Mutating a nanobody against dihydroneopterin aldolase

A lone tyrosine sits among the many charged side chains of a largely helical site on dihydroneopterin aldolase from Fodinicurvata. The binder here is a nanobody, and all its structures and changes in binding are computed by a model, not measured.

Target sequence: MTEDTKRLQDSSESEPMAFNPEQSSYTRMFLQDVLLNLKVGIAEWERHPDKRQRVLVDVDCFMRQERHEGTSINDVLDYNRLYEYLMTWQERPHTDLLETLAEELADVCFQDSRVEACRVRIRKPDIYWNAGAAGIEFHRRRESRNAQAE

Starting nanobody: QVQLVESGGGLVQAGGSLRLSCAASGNISDILSMGWYRQTPGSQRELVATITILTGRSAGNTNYVDSVKGRFTISGDNAKNTVYLQMSSLKPEDTAVYYCNLLLFPAGSSRLEKYWGQGTQVTVSS

Here is the predicted structure of the unmutated complex.
């Protein structure tokens, strides 16, 4: 019993793909297991007007840490932006694909210019009686807007 | 601090078209979304359409209430912090006060703030 709880707490859902301990210090700023009740999915039963389903969201932002001598506020404010954004999802009209939500969340992460990479995971924990969840996970690096000269 | 300037409402016959616009100005840092709501007397304000304004994209994801799908189109101009609602095939039941809505993070803040325009009347006569 306690082992299951410890194992769940000790599990890291994501390893930073961009993290390189030999180059520089990174800060991982994150939200984990954010529970939302969303209108989401493409199946007919998911599109019923009153249907909401539980969705779990995990988001990691990986930032190059800079030392500041001032009073930069910072880590608390940053994950509060993500939390506030995620709460707006519960007020949305129906969204068909989890991918749509995940792409938007990644874009919100990159609005903070300090974020060099992000990891986004969205799960439907109730979709199968004998599975813990089904979902998607994106791992993204900040890309230059001018990435293609060809 | 943040100001919304709405335009484009008015009187129109059924089947006609109107284009609403809403420009945001002032101390604007990170816009998350803009949109349009409408309200008739005695009812709660109803979502009509939203567009998520995302960094590095000229158009974001759009969402519509079912009653306007195929007739209304929301679009944005990120460079001008402006959103438009093109309304076509208007019906008398579209008569309402239309409000512009803005969600943003103010400069130096991670607290999401919501702003509303003063509203513009749209009246569709039969």
């Amino acid at each position: 019993m306690t082992e299951d709880t410890k194992r769940l707490q000790d599990s890291s859902e994501s390893e930073p793909m961009a993290f390189n301990p030999e180059q520089s210090s990174y800060t991982r700023m994150f939200l984990q297991d954010v529970l939302l009740n969303l209108k989401v999915g493409i199946a007919e039963w998911e599109r019923h007007p009153d249907k909401r389903q539980r969705v779990l969201v995990d988001v990691d932002c990986f930032m190059r840490q800079e030392r500041h001598e001032g009073t930069s506020i910072n880590d608390v404010l940053d994950y509060n932006r993500l939390y506030e954004y995620l709460m707006t999802w519960q007020e949305r009209p129906h969204t068909d694909l989890l991918e749509t939500l995940a792409e938007e969340l990644a874009d919100v992460c990159f609005q903070d210019s300090r974020v060099e990479a992000c990891r986004v995971r969205i799960r439907k924990p109730d979709i199968y009686w004998n599975a813990g969840a089904a979902g998607i996970e994106f791992h993204r690096r900040r890309e230059s807007r001018n990435a293609q000269a060809e | 601090q943040v100001q919304l300037v709405e335009s484009g409402g008015g009187l129109v016959q059924a089947g006609g078209s109107l284009r609403l616009s809403c420009a945001a100005s002032g101390n604007i840092s990170d816009i998350l979304s803009m949109g349009w709501y409408r309200q008739t007397p005695g009812s709660q304000r109803e979502l009509v359409a939203t567009i998520t304004i995302l960094t590095g994209r000229s158009a974001g994801n759009t969402n519509y209430v079912d009653s306007v799908k195929g007739r209304f189109t929301i679009s944005g101009d990120n460079a001008k912090n402006t959103v438009y609602l093109q309304m076509s095939s208007l019906k008398p039941e579209d008569t309402a006060v239309y409000y512009c809505n803005l969600l943003l993070f103010p400069a130096g803040s991670s607290r999401l703030e919501k702003y509303w325009g003063q509203g513009t009347q749209v009246t569709v006569s039969s």

Residues are numbered sequentially along each chain, not by an antibody scheme. All mutations are in the binder. Each trial is compared with the incumbent, the best design so far, whose mutations carry forward.

Is the target predicted to be bound less tightly after F105Q, which puts a polar amide in place of a CDR3 ring? The starting design has no reliable pose, so the ring has no known partner. Yes, less tightly, by prediction. The variant has no reliable pose either, leaving no contacts to explain why.

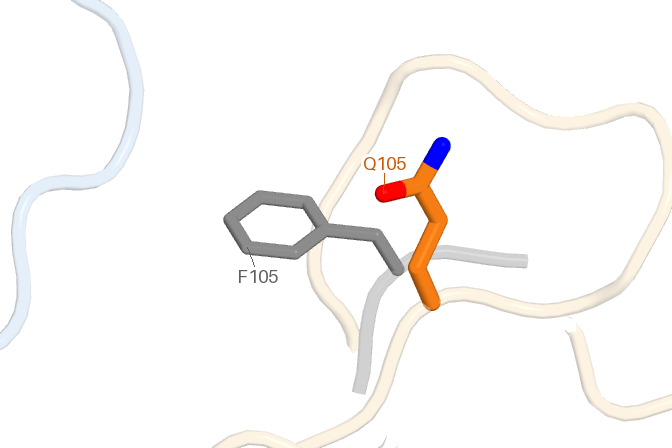
F105Q with the old binder laid onto the new pose and no target residue near enough to draw; close-ups show old side chains in gray, new ones in orange and target residues in blue. Dashes in these pictures mark polar contacts in a single prediction; the text follows the consensus of the predictions, so the two can differ.

Might L32F/S110T, enlarging residues in CDR1 and CDR3 whose partners are likewise unknown, make this a weaker binder as modelled? Yes, a weaker binder in the model. The pose stays uncertain, and neither mutation can be singled out.

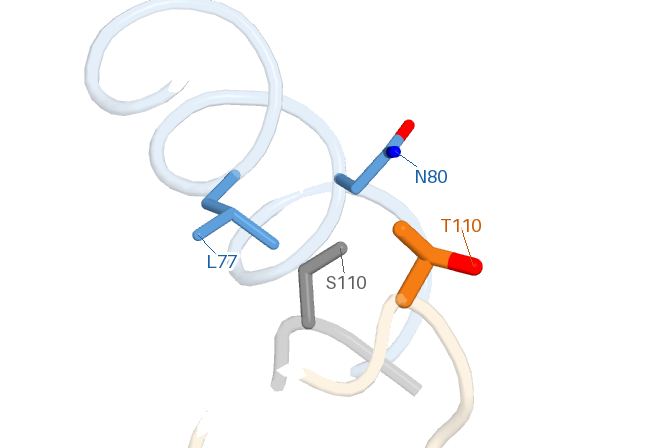
S110T near target L77 and N80, with the old binder laid onto the new pose.

Does I53R, which puts a positive charge at a hydrophobic CDR2 position with no established contacts, reduce computed affinity? Yes, predicted affinity seems to decrease. The site is rich in acids, but this arginine brings no dependable pose.

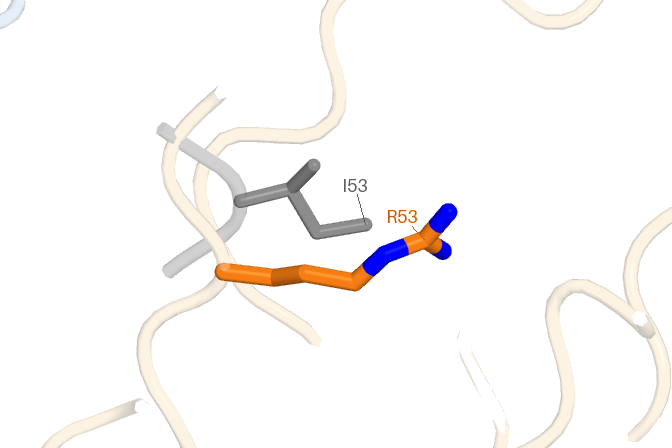
I53R, with no target residue near enough to draw.

Is the target expected to be bound less tightly after T55V/L103F, which removes a CDR2 hydroxyl and adds a CDR3 ring, again with no known contacts at stake? Yes, less tightly, the model suggests. The pose remains unresolved, as does the cause, and the starting design is still the incumbent.

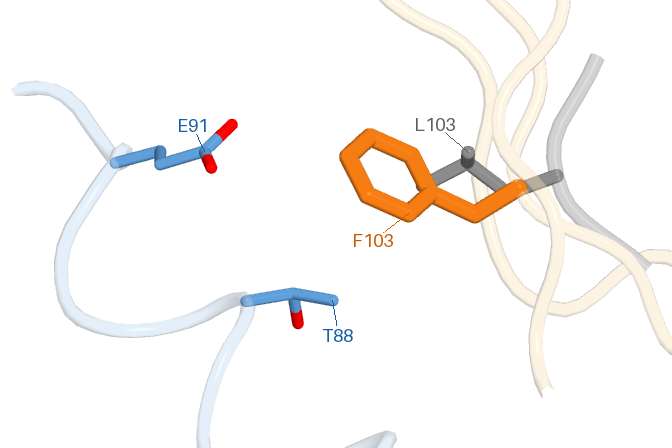
L103F near target T88 and E91.

Might I53L/T55S, changing two CDR2 residues that have no defined partners, make this a weaker binder in the prediction? Not weaker; predicted to be stronger, in fact, and it becomes the incumbent. A pose emerges in which binder L53 makes no lasting contact and S55 grazes target Q111. Both mutations remove a branch next to the backbone, which may help the loop settle, though their effects cannot be separated.

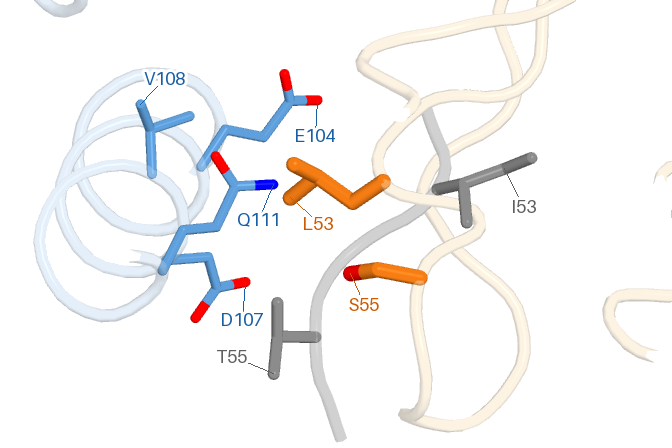
I53L/T55S near target E104, D107, V108 and Q111.

Does T52S reduce modelled affinity by trimming a CDR2 threonine that brushes target R92 and E104? No, predicted affinity seems to increase greatly, and T52S joins the incumbent. The serine only grazes target E104, but binder L54 now packs against E104 and V108, and the backbone of binder R57 hydrogen-bonds to target D107. Binder N61 gives up its packing on E104. Removing a methyl group probably lets neighboring residues seat themselves against the helix.

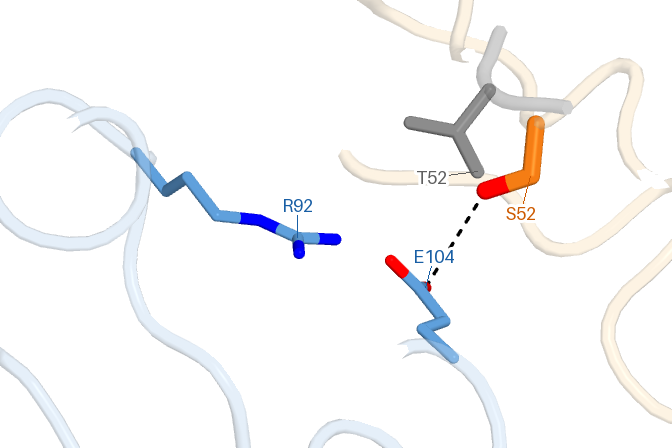
T52S with target R92 and E104.

Is the target predicted to be bound less tightly after S58N? This CDR2 serine lies against target E103 and E104 and hydrogen-bonds to D107 through both side chain and backbone. Yes, far less tightly, by prediction. The asparagine keeps the bonds to D107 and adds one to the E103 backbone, while its packing moves from E104 to D107. Binder L103 also leaves target T88. These contacts hardly explain so large a loss, though the amide may fit less comfortably than a small hydroxyl.

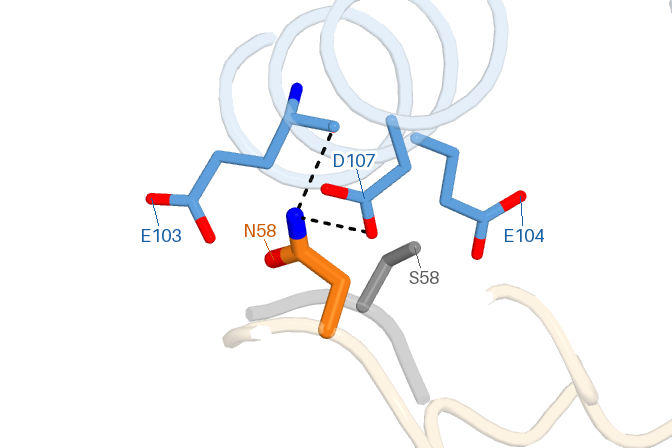
S58N with target E103, E104 and D107.

Might G56L, adding a side chain where a CDR2 glycine just brushes target D107, make this a weaker binder as modelled? Yes, a much weaker binder in the model. The leucine packs on target D107 and Q111, and binder L53 and R57 find new contacts. However, binder L54 comes off E104 and D107, and binder I31 loses its backbone hydrogen bond to Q111. The loop may need glycine's small size or backbone freedom to hold its shape.

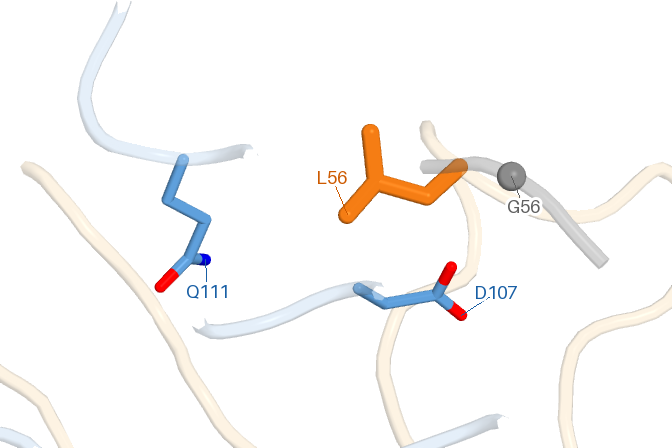
G56L with target D107 and Q111.

Does I28L, at a CDR1 position with no persistent target contact, reduce computed affinity? No, predicted affinity seems to increase, and the incumbent gains I28L. The leucine makes no steady contact either, and binder L103 stops packing on target T88. The contacts do not account for the gain, which might come from the shape of CDR1.

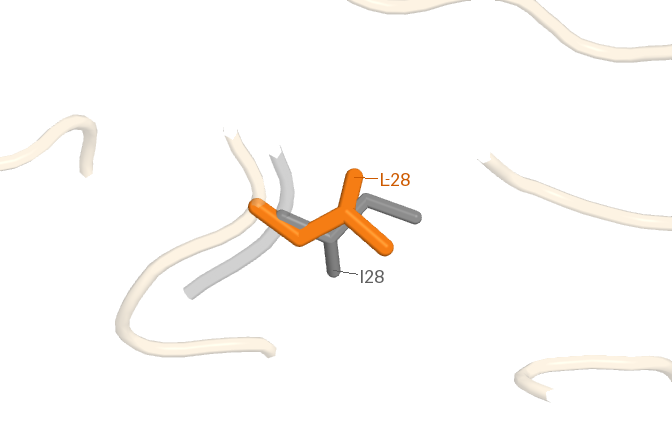
I28L, with no target residue near enough to draw.

Is the target expected to be bound less tightly after G56R/S110T? Binder G56 grazes target D107, while S110 in CDR3 hydrogen-bonds to target D78, bonds through its backbone to N80 and packs on R81. Yes, much less tightly, the model predicts. The new arginine only skims target E143, and the threonine drops the D78 bond. Despite added packing by binder N61 and F105, R57 loses its backbone bond to D107 and its salt bridge to E143. Replacing the glycine may again disturb CDR2, but either mutation could contribute.

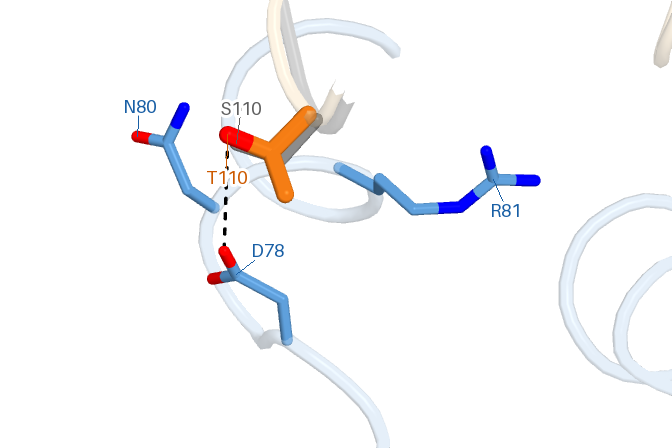
S110T with target D78, N80 and R81.

Might L32W/F105Q make this a weaker binder in the prediction, given that binder L32 rests on target Y85 and F105 on target R81? Yes, it is predicted to be far weaker, and no credible pose survives. Tryptophan could crowd the tyrosine, and glutamine lacks a broad nonpolar face to lay against the arginine, but the trial does not separate these possibilities.

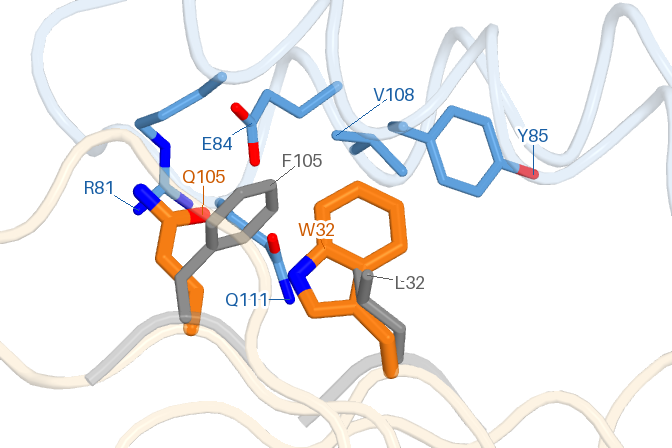
L32W/F105Q laid onto the earlier design's pose, with target R81, E84, Y85, V108 and Q111.

Does S55E/S110Q reduce modelled affinity, with binder S55 lightly touching target D107 and S110 engaging D78, N80 and R81? No, predicted affinity seems steady, and the incumbent stays. The glutamate lies against target E150, a like charge. The glutamine trades the D78 hydrogen bond for packing and keeps the N80 and R81 contacts. Both positions seem able to accept a flexible polar side chain, unless the two effects cancel.

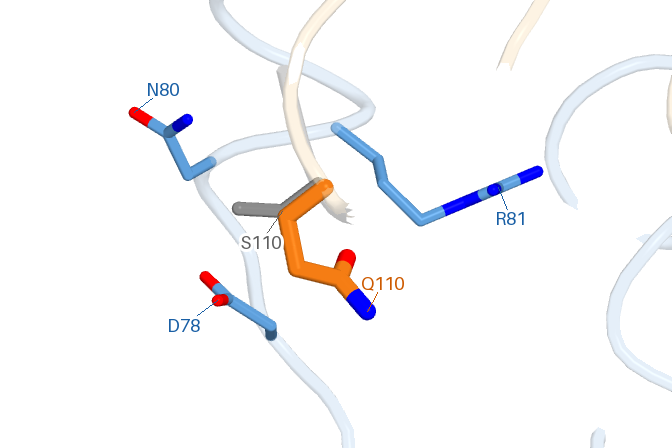
S110Q with target D78, N80 and R81.

Is the target predicted to be bound less tightly after S55Q/F105Y, which alters the residues grazing target D107 and packing on target R81? Yes, far less tightly, by prediction. The glutamine hydrogen-bonds to the D107 backbone, and the tyrosine keeps the R81 packing while bonding to that residue's backbone. Yet binder R57 loses its backbone bond to D107, and binder D30 comes off target Q111. The new bonds may come at the price of shifted loops, with neither mutation clearly responsible.

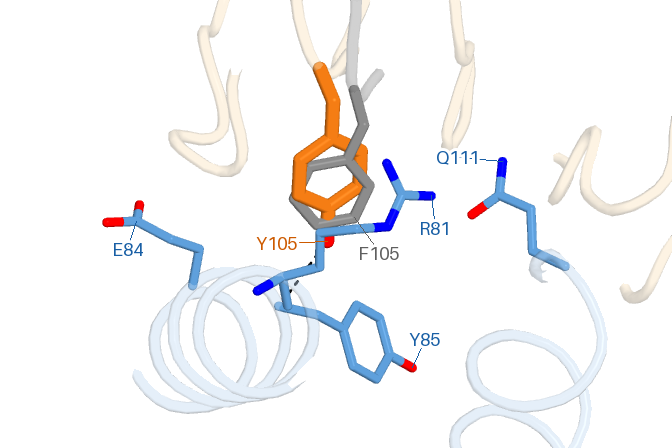
F105Y with target R81, E84, Y85 and Q111.

Might S55Y, putting a large ring where the serine only skims target D107, make this a weaker binder as modelled? Yes, a much weaker binder in the model. The tyrosine packs on target F110 and Q111 and hydrogen-bonds to R142, while binder S52 bonds to target E104. But binder L54 leaves Q111, and R57 loses both its D107 backbone bond and its E143 salt bridge. A rigid ring may displace CDR2 in a way the flexible glutamate does not.

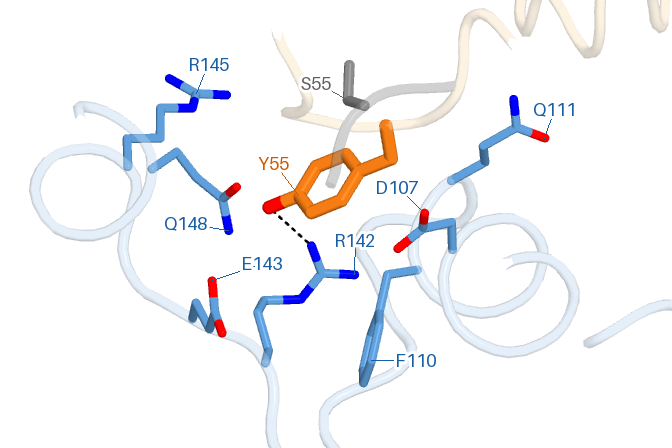
S55Y with target D107, F110, Q111, R142 and E143.

Does F105S reduce computed affinity by removing the CDR3 ring that lies against target R81? Yes, predicted affinity seems to decrease sharply, and the model can no longer place the binder with confidence. This mutation stands alone, so the loss belongs to position 105. Serine presumably cannot replace the ring's packing against the arginine or its support of the loop.

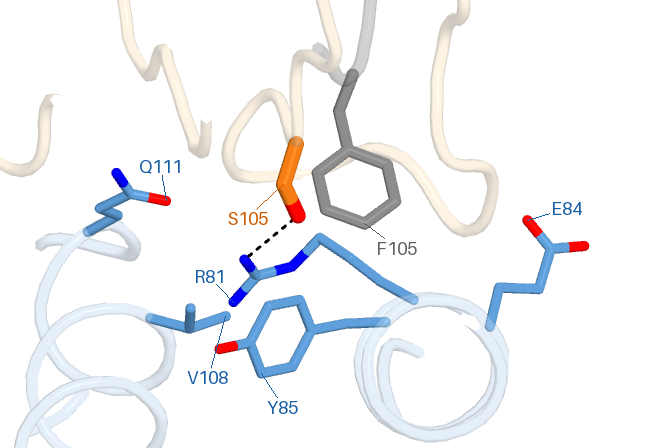
F105S laid onto the earlier design's pose, with target R81, E84, Y85, V108 and Q111.

Is the target expected to be bound less tightly after G56N/S110Y, replacing the glycine beside target D107 and the serine bonded to target D78 and N80? Yes, much less tightly, the model predicts. The asparagine finds no steady partner, and the tyrosine packs on D78, N80 and R81 without hydrogen-bonding. Binder R57 swaps its salt bridge from target E143 to D107 and loses its backbone bond, while L54 leaves target Q111. This fits a need for glycine at 56, although the tyrosine may share the blame.

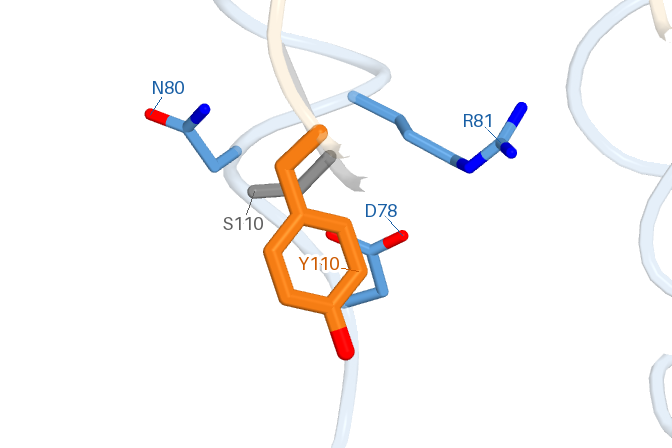
S110Y with target D78, N80 and R81.

Might L54N make this a weaker binder in the prediction, given that the CDR2 leucine lies across target E104, D107, V108 and Q111? Yes, it is predicted to be far weaker. The asparagine still touches V108, hydrogen-bonds to the E104 backbone and uses its own backbone to bond to Q111. However, binder R57 loses its backbone bond to D107, and S58 comes off E104. Leucine probably suits this polar-looking patch because it covers the valine and the nonpolar stems of its neighbors.

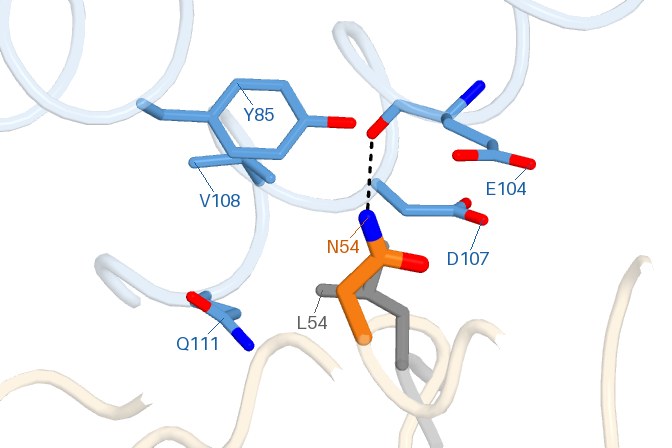
L54N with target Y85, E104, D107, V108 and Q111.

The best design overall is I28L/T52S/I53L/T55S. It is predicted to bind far better than the start, though confidence in its modelled interface is only moderate.

Final nanobody: QVQLVESGGGLVQAGGSLRLSCAASGNLSDILSMGWYRQTPGSQRELVATISLLSGRSAGNTNYVDSVKGRFTISGDNAKNTVYLQMSSLKPEDTAVYYCNLLLFPAGSSRLEKYWGQGTQVTVSS

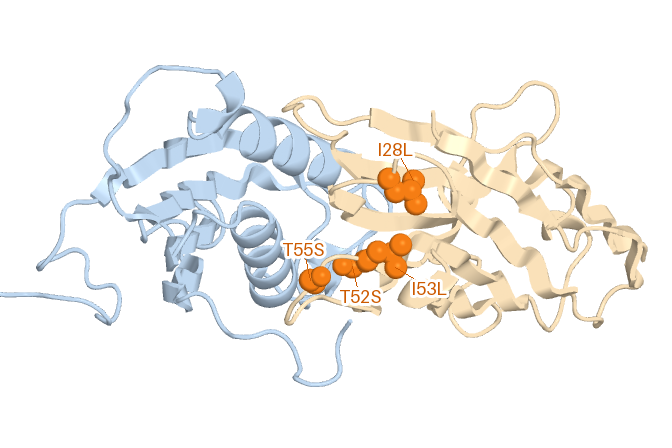
The final complex, with the target pale blue, the binder pale orange and the side chains that differ from the start as orange spheres.

The predictions favor a binder whose CDR2 sits closely on the target helix running from E103 to Q111. They call for a nonpolar leucine at binder position 54, glycine at 56 and small serines at 52 and 58. Target D107 takes hydrogen bonds from binder S58 and the backbone of R57, whose side chain pairs with target E143.

Elsewhere on the site, the model favors phenylalanine at binder position 105 against target R81, and the best design keeps L32 on target Y85. Binder S110 bonds to target D78 and N80, though glutamine appears tolerable alongside S55E. Salt bridges from binder D30 to target R81 and from binder K114 to target E91 also feature, but no trial mutates them.

The predictions argue against a side chain at binder position 56, tyrosine at 55, asparagine at 54 or 58, and loss of the ring at 105. They reward conservative changes that seem to help the loops settle, and tend to penalize new contacts gained at the expense of those made by binder L54 and R57.